Designing an antibody Fv against an Aliarcobacter helix-turn-helix protein

The target was a DNA binding HTH domain-containing protein from Aliarcobacter, or possibly one domain of it: MSRNESNLIFITLYQKYNKMMLSKKEVANELGISLRTLNRRMEEKAALPSYTKNGGIFLFPLESVSKYISALGKL

The starting binder was this antibody Fv: VH: EVKLEESGGGLVQPGGSMKLSCATSGFEFTVSWVDWVRQSPEKGLEWVAEINHIYMSRATYYAESVKGRFTISRDDSKRRVYLQMNTLRAEDTGIYYCTGLNIKVAALEYWGQGTLVTVSA VL: DVVMTQTPLSLPVSLGNQASISCRSSQSVLSIIGITLLHWYLQKPGQSPKLLIYKASNRASGVPDRFSGSGSGTDFTLKISRVEAEDLGVYFCSQDLHDPGTFGSGTKLEIK

Modelled complex:
């Protein structure tokens, strides 16, 4: 059930970071990959959580990260 | 102190409509989802509907038995949740609880006193 | 839907004795992030359900340490080491990992 998994992951991330947006470094940590690997995947336009860019800063909504991780668990 | 307070229950004929309200205070409403759970002697505790917070797009979910008949909504400025119930049936009879997530424990810890809905000819 | 089967449905007990209630789920309630979404509630007469144990083994705030939860996978147990009069009521297990969330039919704890 990805809905309840997504909800659980959202609150888990919120408890850990106490914010609604994660940085690239934080997303890399949660996906279990290096920042270098994340940057490469972004350059290759691989499937990743959605993000916004403000200047040189990338921000990933908790909703996007939680849904992405939930979907990986279904693979 | 966390409070959830249901209102709007009563007696209604089959095919009728009713709107329940849940007033909430004292918990992190803006990052919590709210569920309606009903209780009847025949079916026990039964999940009915859920509405998420704005950071999960206020997504709504319904038990199959109520889809198309019930609508959950929330008013964040008033810290209220509603359950519009249409085309009511005898099997919808029960005590309706408004329930809230305690985000710290990841469980429905907060329950109102319940409001009785009786669907009878 | 995930079926939550409680045994026994009625549990008469003498005050001061141990009580043990079983809950079995038709599917595992372990999330992909390693959290077991199995909870226990107590409903006293005329009251709404009150959270007792969350995530299989954690006591909710204000719950005495005579209550303990255990189990994994599909088999779970709630134990009350020394039953007191205030413990009487109906105990429910629940899962909210699988959609829809579901509840057991309840176990009525009553004085023998």
């Amino acid at each position: 059930m990805s809905r309840n998994e997504s909800n659980l992951i959202f609150i888990t991330l919120y408890q850990k970071y106490n914010k609604m947006m994660l940085s690239k470094k934080e997303v890399a940590n949660e996906l279990g990959i290096s920042l270098r690997t994340l940057n490469r995947r972004m350059e290759e336009k691989a499937a990743l959580p959605s993000y916004t860019k403000n200047g040189g800063i990338f921000l990933f909504p908790l909703e996007s990260v939680s849904k992405y991780i939930s979907a990986l668990g279904k693979l | 102190e966390v409070k959830l307070e249901e209102s709007g229950g009563g007696l209604v004929q089959p095919g009728g409509s009713m709107k329940l309200s849940c007033a909430t205070s004292g918990f992190e409403f803006t990052v919590s989802w709210v569920d309606w759970v009903r209780q009847s002697p025949e079916k026990g505790l039964e999940w009915v509907a859920e509405i998420n917070h704005i950071y999960m797009s206020r997504a709504t979910y319904y038990a199959e038995s109520v889809k198309g008949r019930f609508t959950i909504s929330r008013d964040d400025s008033k810290r209220r949740v509603y359950l519009q119930m249409n085309t009511l049936r005898a099997e919808d009879t029960g005590i309706y609880y408004c329930t809230g997530l305690n985000i710290k424990v990841a469980a429905l810890e907060y329950w109102g006193q319940g409001t009785l809905v009786t669907v009878s000819a | 839907d995930v079926v939550m089967t409680q045994t026994p449905l009625s549990l008469p007990v003498s005050l001061g004795n141990q009580a043990s209630i079983s809950c079995r789920s038709s599917q595992s309630v372990l999330s992909i992030i390693g959290i077991t979404l199995l909870h226990w509630y107590l409903q006293k007469p005329g009251q709404s359900p009150k959270l007792l144990i969350y995530k299989a083994s954690n006591r909710a705030s204000g719950v005495p340490d005579r209550f303990s939860g255990s189990g994994s996978g599909t088999d779970f147990t709630l134990k009350i080491s020394r039953v007191e009069a205030e413990d009487l009521g109906v105990y429910f297990c629940s899962q909210d990992l699988h959609d829809p969330g579901t509840f057991g039919s309840g176990t009525k704890l009553e004085i023998k």

Binder residues are labelled heavy or light and numbered sequentially along each chain, not by an antibody scheme. Unlabelled residues belong to the target. Every complex was modelled, and every outcome was a prediction from those models rather than a measurement.

The site centred on the helix from R3 to Q15, with M20 and a helical stretch from E63 to G73 alongside. The heavy chain covered F10, I11, Y14 and M20, while light CDR1 covered L8, I9 and T12. Heavy E50 and light D99 both formed salt bridges with R3. Each mutant was made from the best design so far, the template, and compared with it.

The first mutant, heavy Y55->D, heavy I103->L and light H98->Y, was predicted to be harmful. The leucine gained contact with F10 and I11, but the aspartate gave up the tyrosine's packing against F10 and M20, and light Y98 lost a backbone hydrogen bond to N4. Placing a charge beside a hydrophobic patch was one plausible cost.

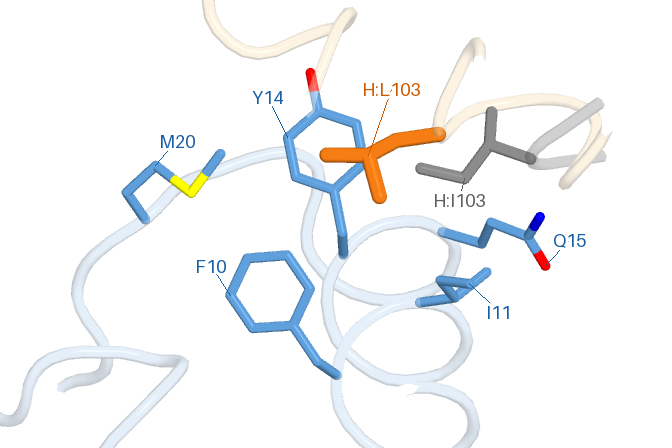
Heavy I103->L is shown with the old side chain in gray, the new in orange, and target residues including F10, I11 and Y14 in blue. The close-ups each come from a single predicted structure, whose polar contacts are dashed; some don't hold up in repeat predictions, and the text doesn't count them.

Heavy V31->F, heavy Y55->N and light L37->I were also predicted to be harmful. The phenylalanine spread across F10, Y14 and M20, and the isoleucine still met L8, but the asparagine kept only M20. Heavy N52 also lost its hydrogen bond to N7. The new ring apparently could not offset these losses.

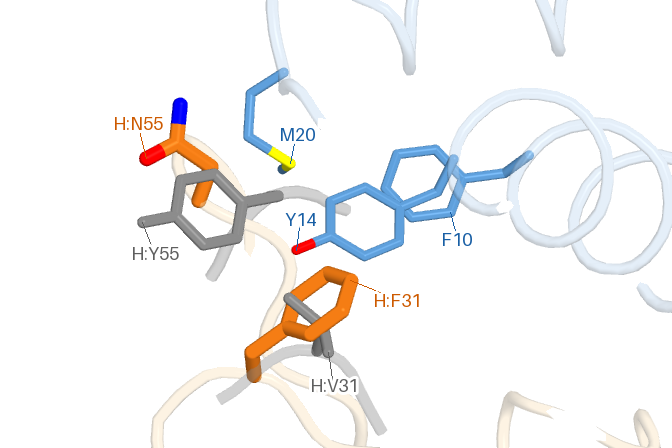
Heavy V31->F and heavy Y55->N are shown with F10, Y14 and M20.

Heavy I103->V, light D96->S and light G101->I were predicted to be helpful, and this mutant became the template. The smaller valine in heavy CDR3 rested on I11 instead of Y14 and kept the backbone hydrogen bond to Q15. The serine only grazed N4, and light I101 made no lasting target contact, so the contacts did not explain the gain.

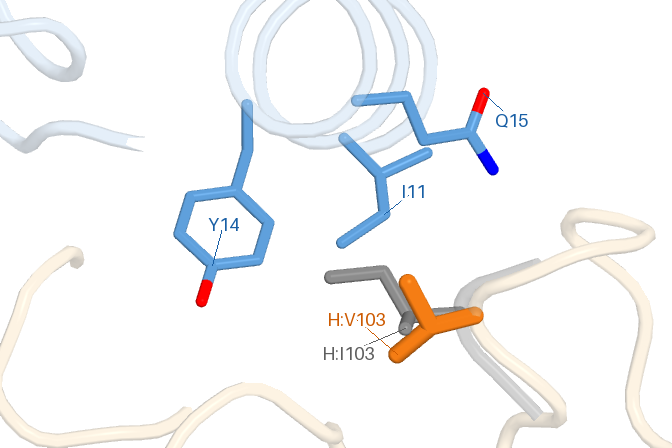
Heavy I103->V is shown with I11, Y14 and Q15.

The prediction for heavy Y55->F, light I32->F and light I101->E was that they were very harmful. Both phenylalanines kept their predecessors' partners, although light I33 slipped off T12. The glutamate brought a charge close to N4 without a firm partner, which may have been costly, but the contacts changed little for so large a drop.

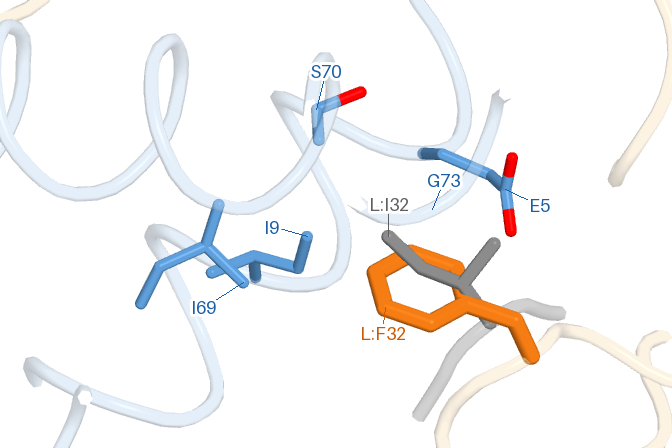
Light I32->F is shown among E5, I9, I69, S70 and G73.

Heavy E50->F, heavy M56->H and light I32->T were likewise predicted to be very harmful. The complex could not be modelled reliably, leaving the new contacts unknown. Phenylalanine could supply neither the glutamate's salt bridge to R3 nor its hydrogen bond to N7, and the other edits put more polar groups at packing positions. Any of these could have contributed.

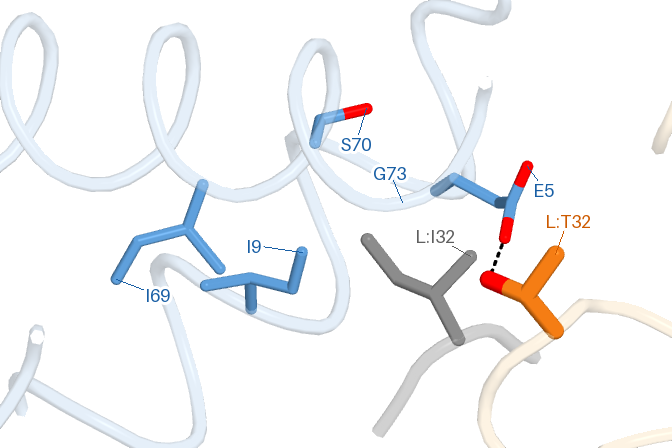
Light I32->T is shown with E5, I9, I69, S70 and G73.

A mutant carrying heavy W33->N, heavy S57->K and heavy V103->Y was predicted to be harmful. The tyrosine reached both I11 and Y14, but the tryptophan's broad contact with N7 and I11 disappeared. Despite its complementary charge, the lysine did not replace the serine's hydrogen bond to E63. Heavy E50 and heavy N52 also stopped bonding to N7.

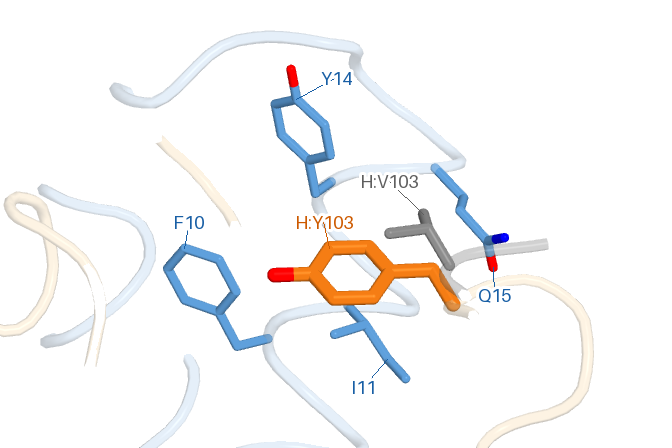
Heavy V103->Y is shown beside F10, I11, Y14 and Q15.

Light L37->Q with light N58->E was predicted to be helpful, and both edits entered the template. The glutamine still lay against L8, while the glutamate in light CDR2 had no stable target partner. Light D99 gained packing with S2 and R3 and a hydrogen bond to the R3 backbone, so the benefit may have been indirect.

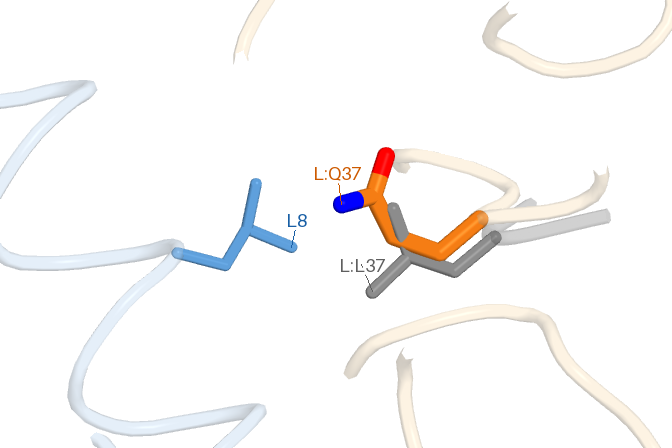
Light L37->Q is shown next to L8.

Heavy S32->T and heavy H53->N were predicted to be harmless, bringing no real change, and the template was kept. The threonine only brushed I11, and the asparagine surrendered most of the histidine's contact with F10. That particular contact therefore seemed dispensable.

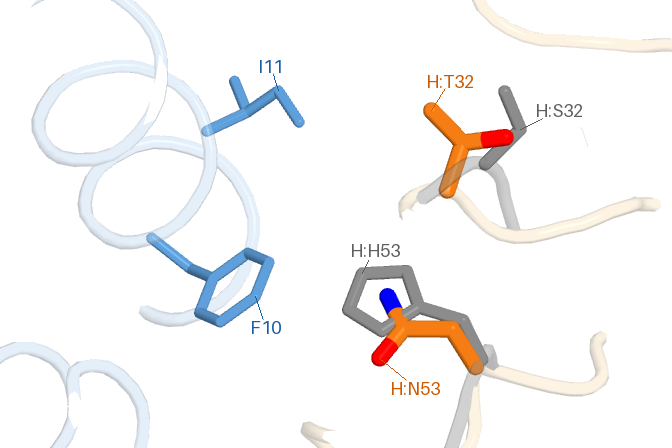
Heavy H53->N and heavy S32->T are shown with F10 and I11.

Together, heavy T30->G, heavy S32->T and heavy M56->F were predicted to be harmful. Neither CDR1 position held on to the target. The phenylalanine in CDR2 kept F10 and E63 and exchanged S6 for K67. Nearby, heavy Y55 left F10 and heavy S57 lost its bond to E63.

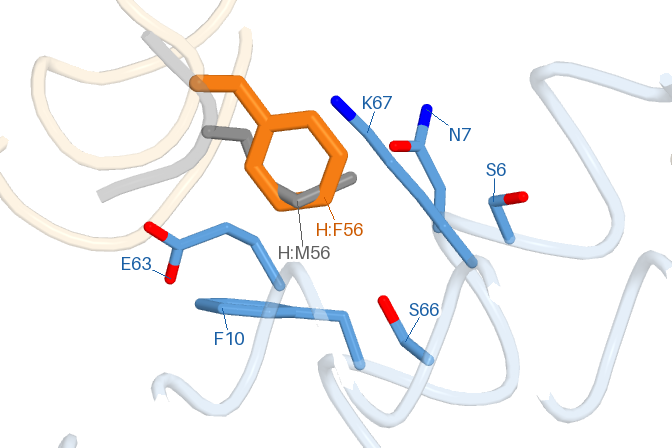
Heavy M56->F is shown with target residues including S6, F10, E63 and K67.

Paired with heavy H53->N, heavy M56->F was predicted to be harmless but no improvement, so neither was adopted. The ring made the same exchange and the E63 bond again broke, yet heavy Y55 stayed on F10. The previous setback thus probably involved the flexible glycine or the combination of edits, rather than the ring alone.

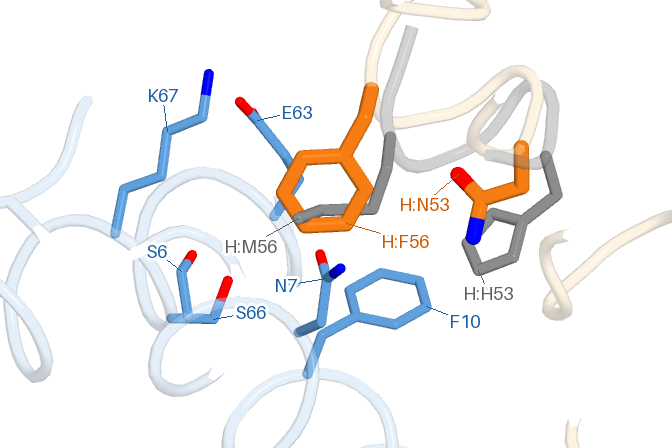
Heavy M56->F and heavy H53->N are shown near S6, F10, E63 and K67.

Heavy H53->V, heavy S57->G and light I33->M made a mutant predicted to be harmful. The valine lost F10, the glycine had no hydroxyl to offer E63, and the methionine kept I9 and T12 but missed L8. Hydrogen bonds to N7 vanished as well, suggesting a poorer fit across both chains.

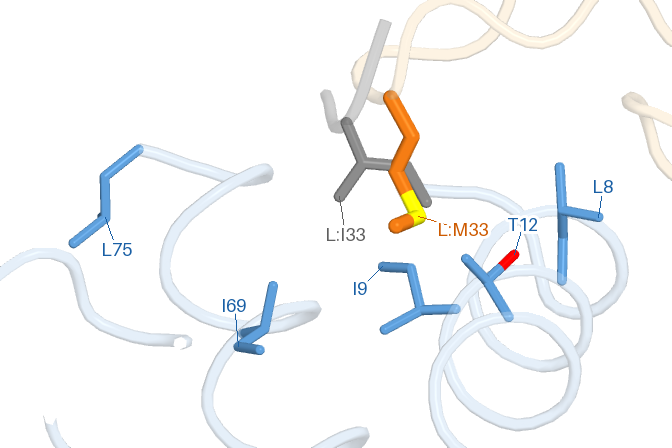
Light I33->M is shown with L8, I9, T12, I69 and L75.

Light L97->F and light D99->Q were predicted to be very harmful. The phenylalanine retained contact with E5. The glutamine merely lay against R3, whereas the aspartate had formed a salt bridge there and hydrogen bonds along S2, R3 and N4. Losing this network was the likelier cause.

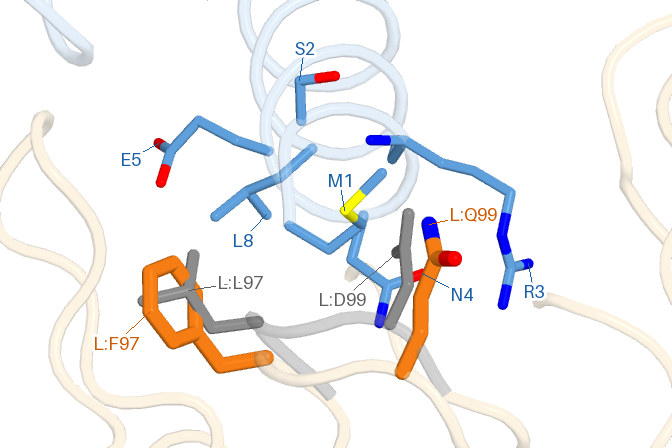
Light D99->Q and light L97->F are shown with M1 through E5 and L8.

In light CDR1, light I32->W and light I35->F were predicted to be harmful. The phenylalanine stayed on L8, but the tryptophan gained L72 at the expense of packing with E5, I9 and S70. Light I33 also lost T12. Bulky rings seemed to fit this surface between helices less well than isoleucines.

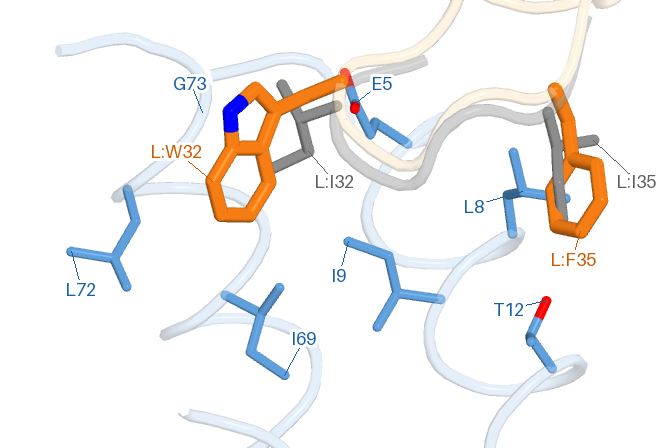
Light I32->W and light I35->F are shown near E5, L8, I9, I69 and L72.

Combining heavy V31->F with light D99->N was predicted to be very harmful. The ring touched Y14 and M20, while heavy W33 lost I11. The asparagine still hydrogen bonded to R3 and N4 but could not form a salt bridge. Both neutral replacements of light D99 had accompanied large drops, pointing to its charge, although neither was tested alone.

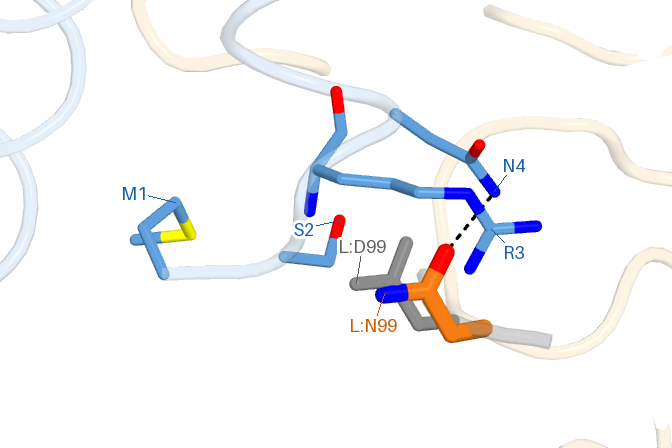
Light D99->N is shown with M1, S2, R3 and N4.

Heavy V105->L with light S31->D was also predicted to be very harmful. The original residues had only skimmed the target, the valine at Q15 and the serine at E5 and L8. No dependable model of the new complex emerged, so repulsion between the aspartate and E5 remained only a possible explanation.

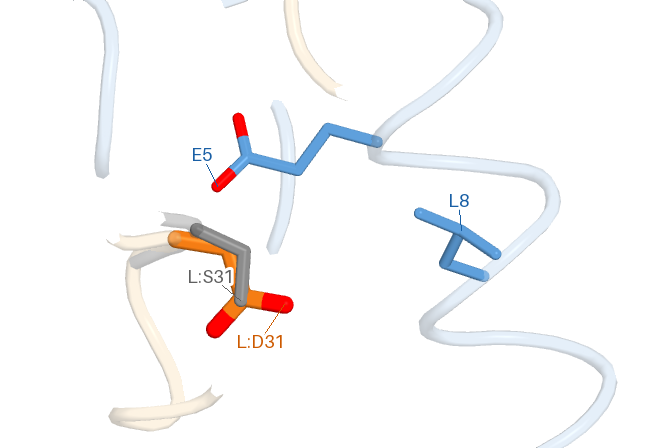
Light S31->D is shown with E5 and L8.

In heavy CDR2, heavy H53->N, heavy I54->K and heavy R58->Y were predicted to be helpful, giving a new template. The asparagine hardly reached F10, and the other two made no persistent target contact. Hydrogen bonds appeared elsewhere, from heavy E28 to Y14 and from light S31 to E5, so the edits may have adjusted how the Fv sat.

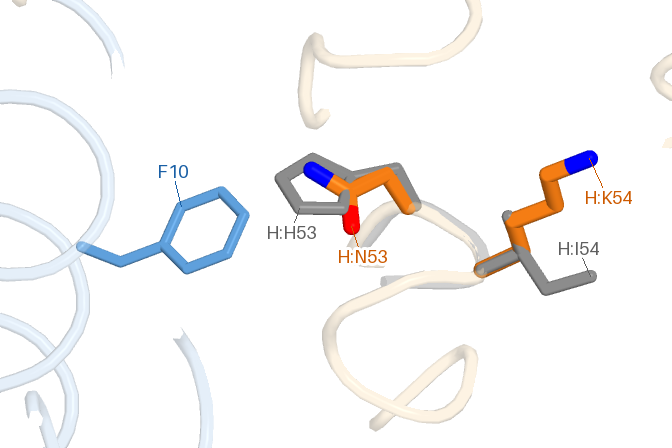
Heavy H53->N and heavy I54->K are shown with F10.

Light S31->M, light I32->V and light I33->K were predicted to be very harmful. The methionine replaced the hydrogen bond to E5 with packing on E5 and L8. The shorter valine lost nearly all of the isoleucine's contacts, and the lysine abandoned L8, I9 and T12, only grazing E30. The loop had apparently lost much of its hydrophobic grip.

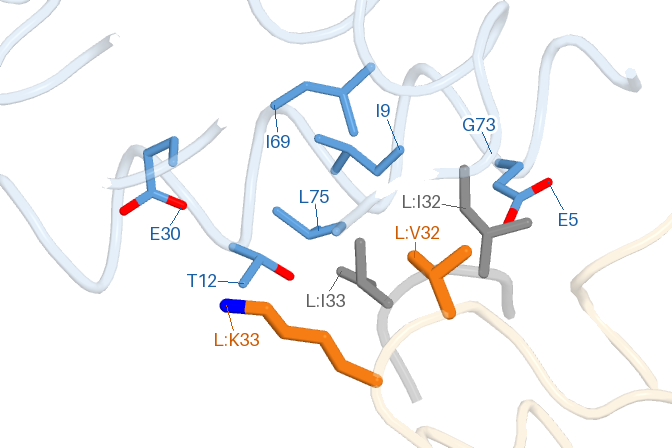
Light I32->V and light I33->K are shown with target residues including E5, I9, T12, E30 and I69.

The best design carried heavy H53->N, I54->K, R58->Y and I103->V, together with light L37->Q, N58->E, D96->S and G101->I. It was predicted to be far better than the start, with a confidently modelled interface: VH: EVKLEESGGGLVQPGGSMKLSCATSGFEFTVSWVDWVRQSPEKGLEWVAEINNKYMSYATYYAESVKGRFTISRDDSKRRVYLQMNTLRAEDTGIYYCTGLNVKVAALEYWGQGTLVTVSA VL: DVVMTQTPLSLPVSLGNQASISCRSSQSVLSIIGITQLHWYLQKPGQSPKLLIYKASERASGVPDRFSGSGSGTDFTLKISRVEAEDLGVYFCSQSLHDPITFGSGTKLEIK

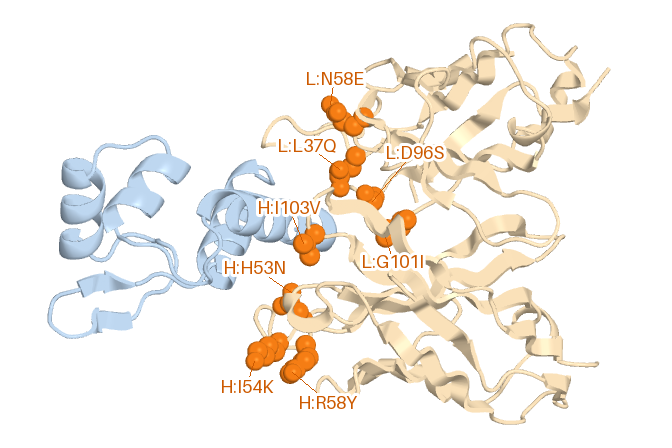
The final complex is shown with the target in pale blue, the binder in pale orange and the changed side chains as orange spheres.

Against this target, the predictions favored acidic side chains at light 99 and heavy 50 to hold R3, with heavy E50 and heavy N52 hydrogen bonding to N7. They favored isoleucines at light 32, 33 and 35 for the surface around L8, I9 and I69, and a small, neutral hydrogen bond donor at light 31 beside E5. Over F10, I11 and M20, they favored aromatic heavy W33 and heavy Y55 with a compact heavy V103.

The predictions argued against neutralizing the partners of R3, putting rings or charges on the light CDR1 tip, or replacing those heavy aromatics with small polar residues. Gains came from sets of mostly peripheral edits that left these anchors intact, and no single edit could be given the credit.